Student: The target is a response regulator from an unclassified Bradyrhizobium, possibly just one domain: MEVRHERVDEQWVLLAENDVLLRSHLAQYLRDCGYKVAEAISAYEAITILNRNHPGIEAVISNVEIAGDGFGLSQWLRHNRAGLPILLTGTAQRAADAASQLCRRGSAATASESPDILLRRIQQALANRKAANASGRA

The starting antibody Fv is: VH: QVQLQQSGAELVKPGASVKLSCKASGYNFLMFNIYWVKQRPGQGLEWIGEIYPYNGYTNFNEKFKSKATLTVDKSSSTAYMQLSSLTSEDSAVYYCTRLNYYDYWGQGTLVTVSA VL: DIQMTQSPASLSVSVGETVTITCRASENIGDELAWYQQKQGKSPQLLVYAVSKLADGVPSRFSGSGSGTQYSLKINSLQSEDFGSYYCQHKDGDTLTFGGGTKLEIK

Co-folded model of the target and the binder:
Amino acid sequence: MEVRHERVDEQWVLLAENDVLLRSHLAQYLRDCGYKVAEAISAYEAITILNRNHPGIEAVISNVEIAGDGFGLSQWLRHNRAGLPILLTGTAQRAADAASQLCRRGSAATASESPDILLRRIQQALANRKAANASGRA
Amino acid sequence: QVQLQQSGAELVKPGASVKLSCKASGYNFLMFNIYWVKQRPGQGLEWIGEIYPYNGYTNFNEKFKSKATLTVDKSSSTAYMQLSSLTSEDSAVYYCTRLNYYDYWGQGTLVTVSA
Amino acid sequence: DIQMTQSPASLSVSVGETVTITCRASENIGDELAWYQQKQGKSPQLLVYAVSKLADGVPSRFSGSGSGTQYSLKINSLQSEDFGSYYCQHKDGDTLTFGGGTKLEIK
Repeated sequence: MEVRHERVDEQWVLLAENDVLLRSHLAQYLRDCGYKVAEAISAYEAITILNRNHPGIEAVISNVEIAGDGFGLSQWLRHNRAGLPILLTGTAQRAADAASQLCRRGSAATASESPDILLRRIQQALANRKAANASGRA
Repeated sequence: QVQLQQSGAELVKPGASVKLSCKASGYNFLMFNIYWVKQRPGQGLEWIGEIYPYNGYTNFNEKFKSKATLTVDKSSSTAYMQLSSLTSEDSAVYYCTRLNYYDYWGQGTLVTVSA
Repeated sequence: DIQMTQSPASLSVSVGETVTITCRASENIGDELAWYQQKQGKSPQLLVYAVSKLADGVPSRFSGSGSGTQYSLKINSLQSEDFGSYYCQHKDGDTLTFGGGTKLEIK
């Protein structure tokens, strides 16, 4: 965590993830460790948030497959917010690792679950959805 | 290839308005802000404002808030800047640009305000 | 508002010399500082972004440095194609500011 001026009293992460189960578990994990979380389901939504000059955002976690091109969001950040780190994900494992990395390094660091526990919760939620879809239940 | 093609030179009277265009091609127009920059003859560069084409969000230099209006046409990938209540101080070359890394600039549009 | 004071305003130099152009901010700024080159009658072009990173295709004789309120562009072994005007640029959230410019002329 770099030293930031805390004019808004809060530290924010921008989470760009289109899968509702993965996004909700990651967002809750980050909130439990003390971050405020701005959620986006597309690169365009993420850029909308960043254009509004959200000075508390100190990192971006983005799924590479996010609608509107997650690599395009990385390119956009290089153009427009070169000092703002982006952590790219594409698997539940990478997503859990990225969230855990921010919790360990932040000035908002508090006691948090291990990334293995977070990953298992995510994997269980995804498995439950897959089982429901296979059975034809909505 | 990325291009920003600007409209041709304008000769206008004081008090009139002018609308300049900037047609983008070769990249995802909706994802990147378009910036507008003023340069008076023999002078430096001055930022006017920017627009995010996806949703039309704008941000202006306070000096130009009442002078300039920024819009886009998504279907033609074209950005527009309207300058109102023109005076001789508005005589300049106006650039549209996608700033910073992978920057691209239009060729500039000369506006001459002549009494 | 952050003001960017650029110096010198103009400089007359010979091919092969080394030149340093400075840009001073009215308050501490972060890593969002860029340098642009504008040749006579042409649009500006990016040289340096994020203080010290060269844009693609920019020769290694160009380098950027600085922190806090003071930033510099250095041109080693000046070439004939390097003459023109140079501008620093900062963006801090909602505010984008150019320096006043430095005109680099052949001696």

Where do they meet?

Tutor: Mainly on helical residues from A43 to R52 and G72 to N80, with loop residues H54, R81 and A82 alongside. Target residues have no prefix, while H: and L: mark the antibody's heavy and light chains, each numbered sequentially. None of these antibodies has been made or assayed, so every structure and binding effect is a prediction.

Student: What happens with H:N55L, H:Y57D, H:Y101D and L:G93S together?

Tutor: The variant ranks far worse, with no reliable binding pose. Originally, H:N55 hydrogen-bonds to T48, H:Y57 lies against N51 and R52, and H:Y101 against R78, while L:G93 grazes N53. Losing a polar partner and aromatic surface may hurt, but no single replacement can be blamed.

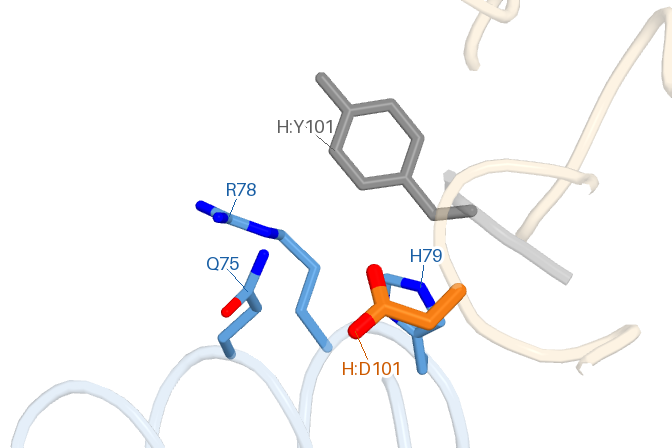
H:Y101D near Q75, R78 and H79, overlaid on the earlier pose, with the old side chain gray, the new orange and target residues blue. Only one of the repeated predictions is pictured each time, with dashes for its possible hydrogen bonds; the discussion ignores those that don't recur across predictions.

Student: And H:Y57E alone?

Tutor: It is predicted to be advantageous and becomes the running best. This CDR-H2 tyrosine packs on N51 and R52 and hydrogen-bonds to the N51 backbone; glutamate instead forms a salt bridge with R52. Charge pairing apparently outweighs those contacts and a lost backbone hydrogen bond from H:Y101 to H79.

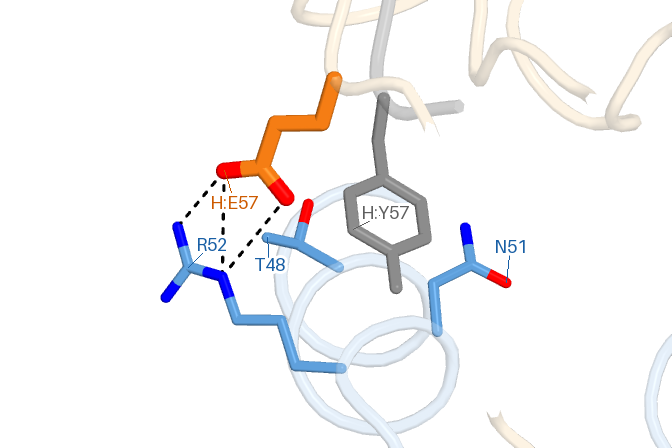
H:Y57E beside T48, N51 and R52.

Student: What about H:N33D, H:Y54L, H:N55G and H:Y102V?

Tutor: That combination ranks much worse and cannot be placed dependably. It alters the residues that hydrogen-bond to N51 (H:N33) and T48 (H:N55), and removes the rings against Y44 (H:Y54) and H79 (H:Y102). Their separate costs are unknown.

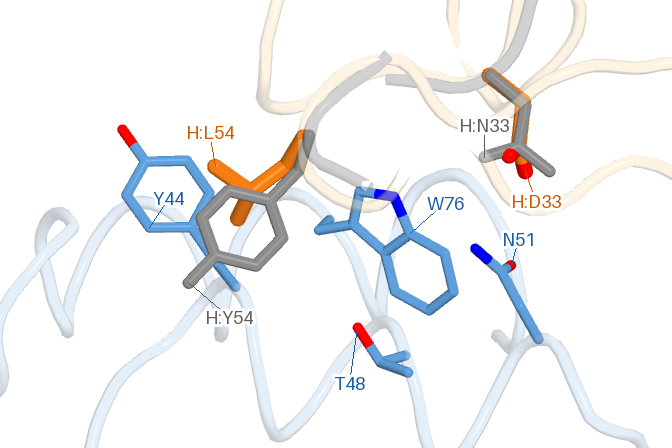
H:N33D and H:Y54L overlaid on the earlier pose, with Y44, T48, N51 and W76.

Student: How does H:Y52V fare?

Tutor: It is expected to be a far weaker binder, and its pose is uncertain. The CDR-H2 tyrosine covers I47 and T48 and hydrogen-bonds to the Y44 backbone. Valine is hydrophobic but probably too short to cover that helix surface.

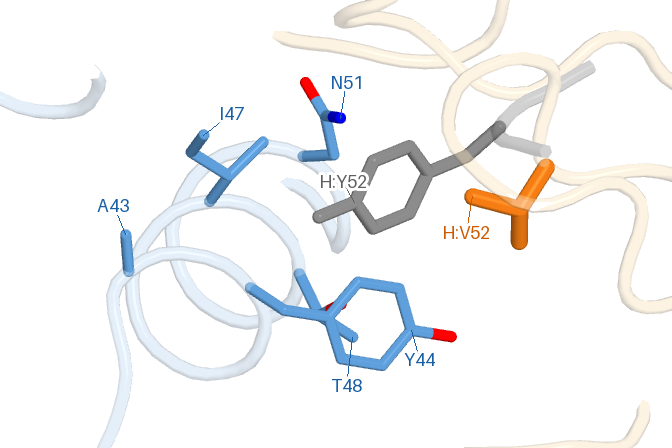
H:Y52V with A43, Y44, I47, T48 and N51.

Student: And H:Y52S?

Tutor: Serine is also predicted to be severely damaging, leaving no trustworthy pose. It retains a hydroxyl, but much closer to the backbone, and has no ring to lay on I47 and T48. Both results suggest that bulk matters here.

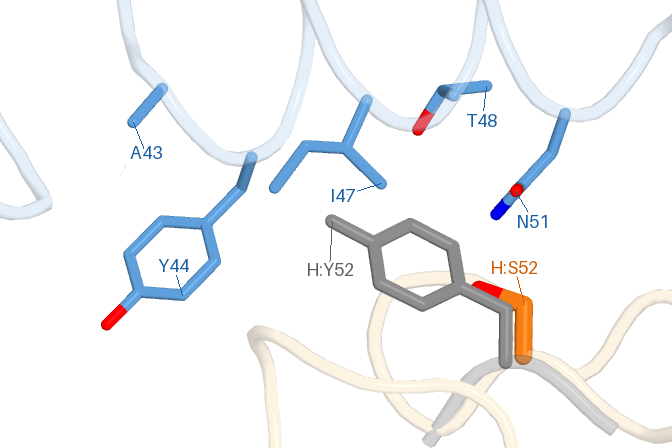
H:Y52S overlaid on the earlier pose, with A43, Y44, I47, T48 and N51.

Student: What does H:N100V do in CDR-H3?

Tutor: It ranks far worse, with no settled placement. In the running best, the asparagine hydrogen-bonds to N80. Valine's side chain cannot do that, and its branching may also disturb the loop.

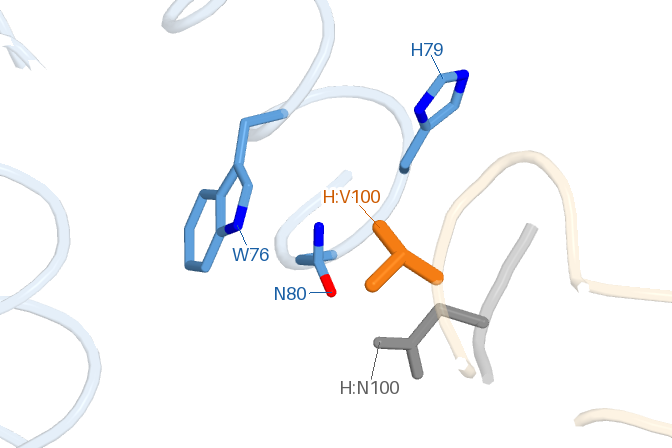
H:N100V overlaid on the earlier pose, near W76, H79 and N80.

Student: Suppose we combine H:Y52F and L:D31N?

Tutor: The pair is expected to give a stronger binder, and both enter the running best. Phenylalanine gives up the hydrogen bond to Y44 but still covers I47 and T48, suggesting that the ring is the essential part. L:N31 brushes G83, where aspartate has no steady contact. H:M31 also gains packing on W76, while H:Y101 packs on N80 and hydrogen-bonds to the A82 backbone. Neither replacement can take sole credit.

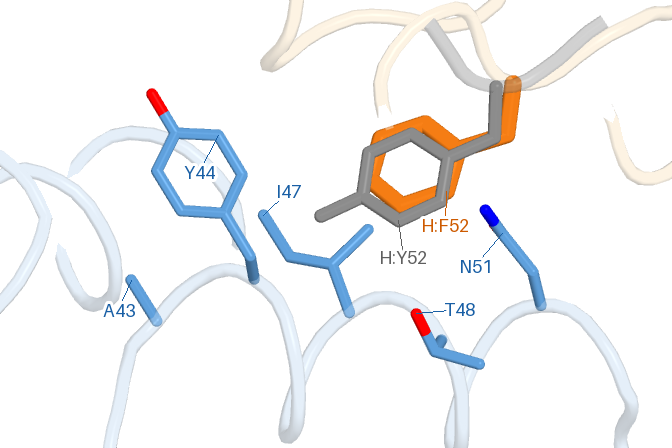
H:Y52F with A43, Y44, I47, T48 and N51.

Student: How about H:L30F, L:E32Y, L:K53I and L:D94P?

Tutor: This variant ranks worse. H:F30 packs more closely on Y44, and L:Y32 reaches R4, whereas glutamate skims N80 through G83. However, L:I53 loses a faint contact with A82, and L:P94 rests on N53 in place of aspartate's hydrogen bond and packing with H54. H:Y101 also loses its bond to A82. The added packing may not repay these polar losses.

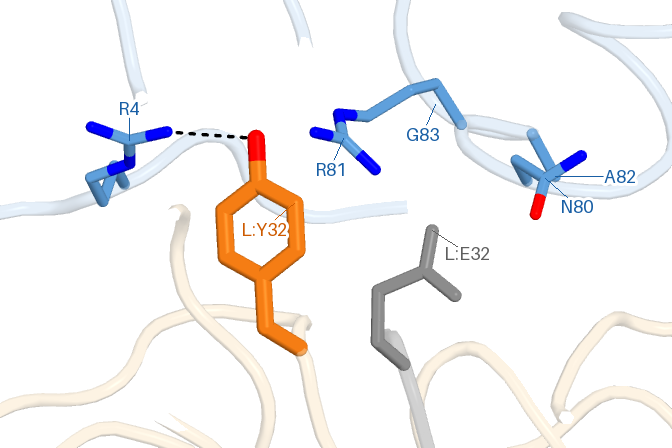
L:E32Y with R4, N80, R81, A82 and G83.

Student: And H:L30A with H:Y54I?

Tutor: Together they are predicted to be highly damaging, and no credible pose emerges. Both positions face Y44, the leucine lightly and the tyrosine closely. Shrinking both plausibly leaves that aromatic ring poorly supported.

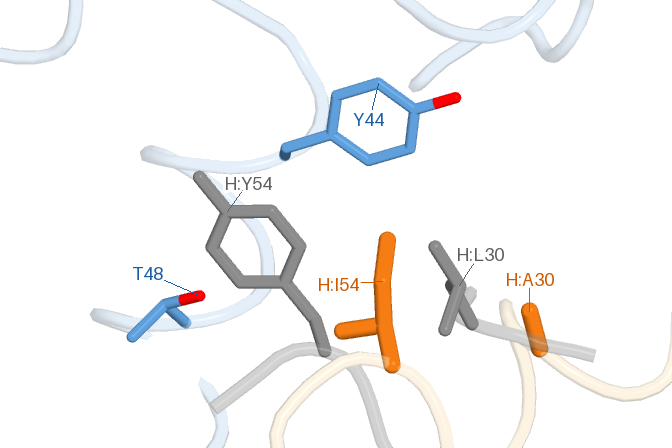
H:Y54I and H:L30A near Y44 and T48.

Student: What about L:E32F and L:G93S?

Tutor: A weaker binder is expected. Serine packs on N53, which glycine only grazes, but phenylalanine makes just a glancing contact with R81. L:D94 loses H54, and H:Y101 its bond to A82. L:K91 also comes near R81, a pairing of positive charges that may be less favorable without the glutamate.

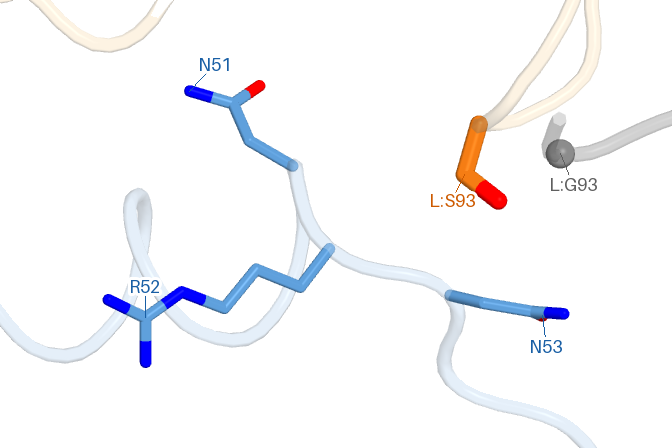
L:G93S beside N51, R52 and N53.

Student: What is the effect of H:Y102N?

Tutor: It is predicted to be tolerated, ranking about level, so the running best stays. Tyrosine packs on H79, while asparagine hardly reaches it. H:M31 loses G72, and H:Y101 loses its N80 packing and A82 bond. The contacts do not explain why this costs so little, but the ring seems dispensable.

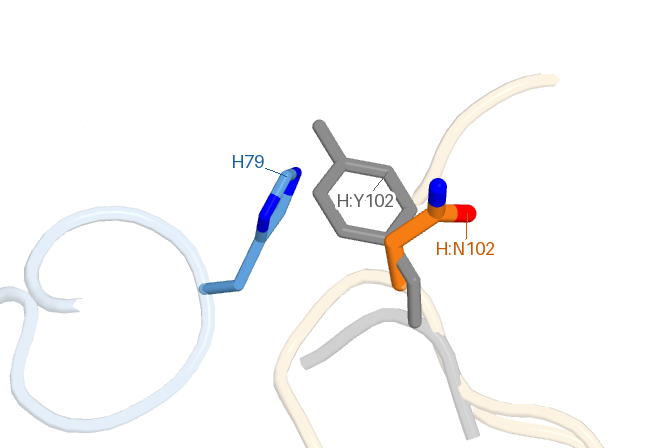
H:Y102N beside H79.

Student: And H:E57G, H:Y101K, L:G93D and L:D94R?

Tutor: They rank far worse, without a convincing pose. The replacements remove the R52 salt bridge, the ring lying along R78, H79, N80 and A82, and the aspartate bonded to H54. They also put a charge near N51 and N53. The new positive side chains may suit this arginine-rich surface poorly.

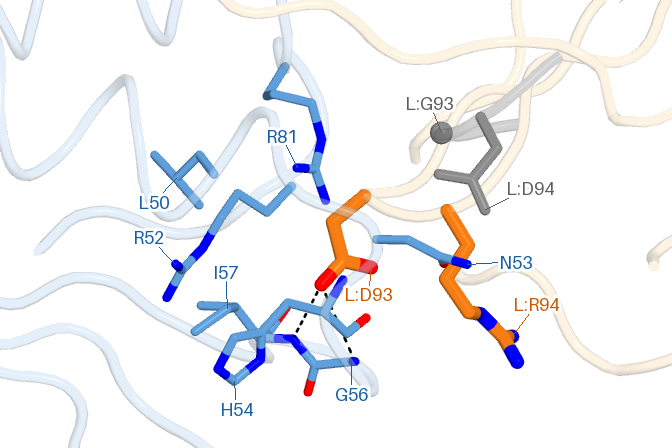
L:G93D and L:D94R with L50, R52, N53, H54, G56, I57 and R81.

Student: What comes of H:M31L, H:F32Y, H:Y102F and L:E32W?

Tutor: The set is predicted to be damaging. Leucine keeps methionine's contacts with Y44, I47 and G72, but the packing and backbone hydrogen bond to W76 disappear. H:Y32 packs on W76 as before, H:F102 leaves H79, and L:W32 settles against N80. H:Y101 loses its bonds to H79 and A82 and its N80 packing. Methionine's flexible reach may matter, though it is not isolated here.

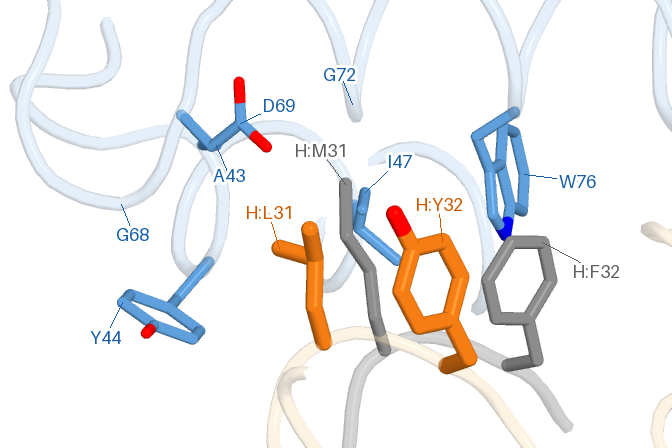
H:M31L and H:F32Y with A43, Y44, I47, G68, D69, G72 and W76.

Student: How do H:Y54R, H:R98K, H:Y101D and L:E32S fare?

Tutor: They are expected to give a much weaker binder, with no dependable pose. H:R98 and L:E32 touch the target only lightly, so the likelier cause is exchanging the rings against Y44 and the R78 to A82 stretch for charged side chains.

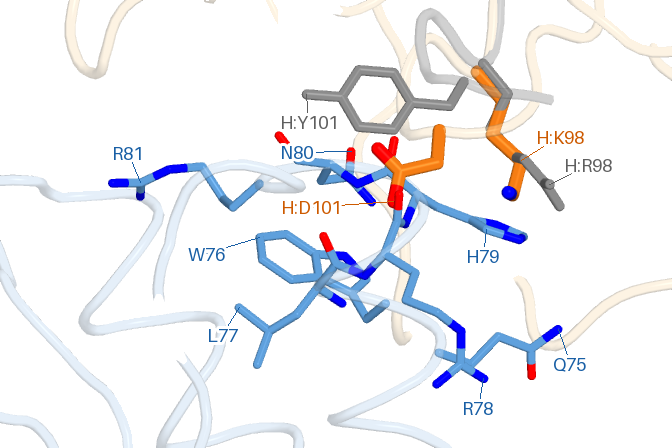
H:Y101D and H:R98K overlaid on the earlier pose, with Q75, W76, L77, R78, H79, N80 and R81.

Student: What about the reversion H:E57Y?

Tutor: It ranks far worse. Tyrosine packs on N51 but forfeits the R52 salt bridge. H:Y101 also loses its H79 backbone bond and A82 packing, and L:D94 its bond to H54. The exchange favors glutamate in both directions, supporting the value of that charge pair.

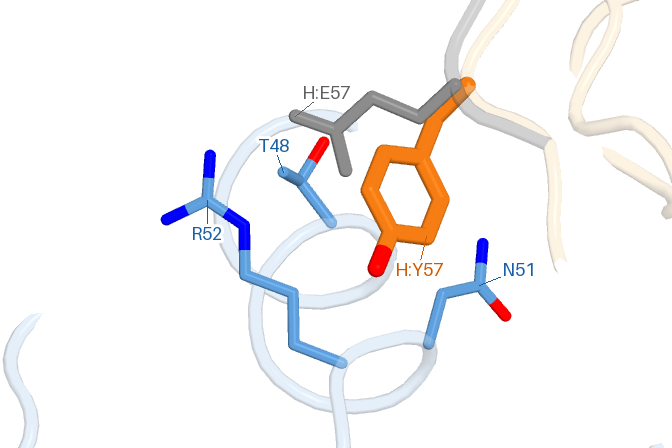
H:E57Y beside T48, N51 and R52.

Student: And H:F32Y, H:L99G, H:Y102F and L:L96V?

Tutor: This set is predicted to be advantageous and becomes the running best. H:Y32 now extends beyond W76 to pack on H79 and N80 and hydrogen-bond to H79. H:G99 grazes N80 as leucine does, while H:F102 and L:V96 make no steady target contact. H:N100 gains backbone-mediated hydrogen bonds with N80, and L:Y49 packs on A82, although H:N100 and H:Y101 give up some contact with H79.

H:F32Y and H:Y102F also appear in an earlier, lower-ranking variant, so context matters. Perhaps glycine lets CDR-H3 shift to accommodate the tyrosine.

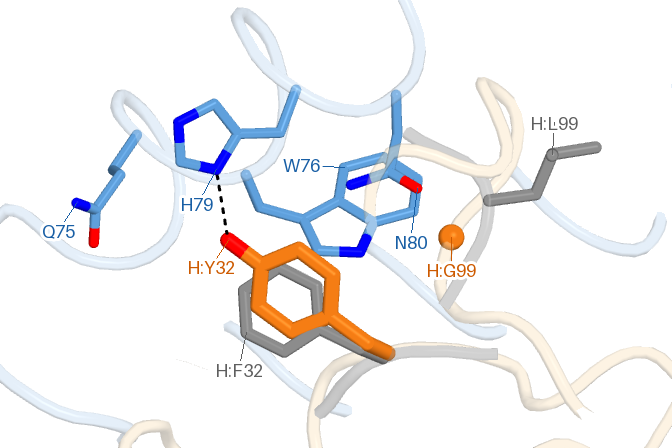
H:F32Y and H:L99G with Q75, W76, H79 and N80.

Student: What does H:Y54L do alone?

Tutor: It ranks worse and is not kept. Leucine still packs on Y44, but H:L30 loses its packing there and H:N55 its hydrogen bond to T48. The flat ring may help position its neighbors.

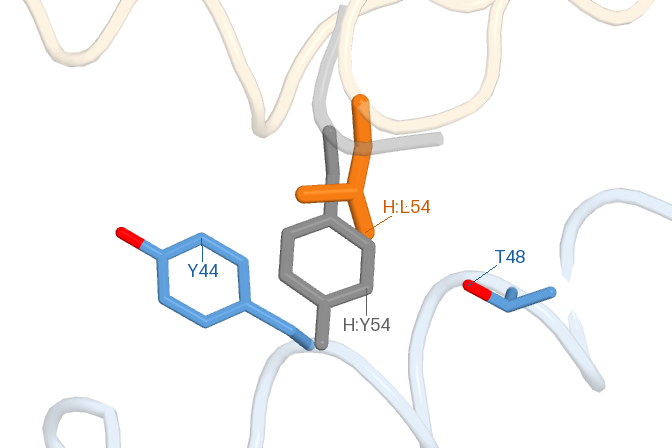
H:Y54L beside Y44 and T48.

Student: Which design is best overall?

Tutor: The one carrying H:F32Y, H:Y52F, H:Y57E, H:L99G, H:Y102F, L:D31N and L:L96V. It ranks far better than the start, although its predicted interface is only moderately certain.

Its sequence is: VH: QVQLQQSGAELVKPGASVKLSCKASGYNFLMYNIYWVKQRPGQGLEWIGEIFPYNGETNFNEKFKSKATLTVDKSSSTAYMQLSSLTSEDSAVYYCTRGNYFDYWGQGTLVTVSA VL: DIQMTQSPASLSVSVGETVTITCRASENIGNELAWYQQKQGKSPQLLVYAVSKLADGVPSRFSGSGSGTQYSLKINSLQSEDFGSYYCQHKDGDTVTFGGGTKLEIK

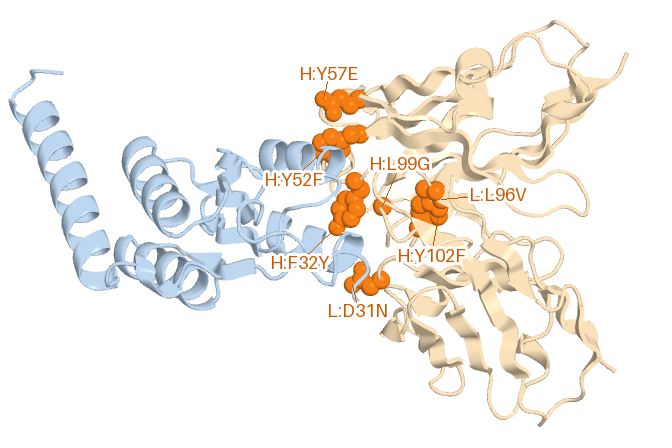
The whole complex, with the target pale blue, the antibody pale orange and side chains that differ from the start as orange spheres.

Student: What does this target want from a binder?

Tutor: The predictions favor aromatic rings at H:52 against I47 and T48 and at H:54 against Y44, glutamate at H:57 facing R52, and asparagine at H:100 beside N80. Single replacements support each of these.

With evidence only from combinations and contacts, they also favor H:M31 reaching from Y44 to W76, H:Y32 bonding to H79 alongside H:G99, and H:Y101 along H79, N80 and A82. H:N28, H:N33 and H:N55 supply polar partners for Y44, N51 and T48, while H:102 appears permissive.

They disfavor small side chains at H:52, aliphatic ones at H:54 or H:100, and losing the R52 salt bridge. Every variant with a charge at H:101 or an aromatic ring at L:32 also ranks worse, though always with other replacements present.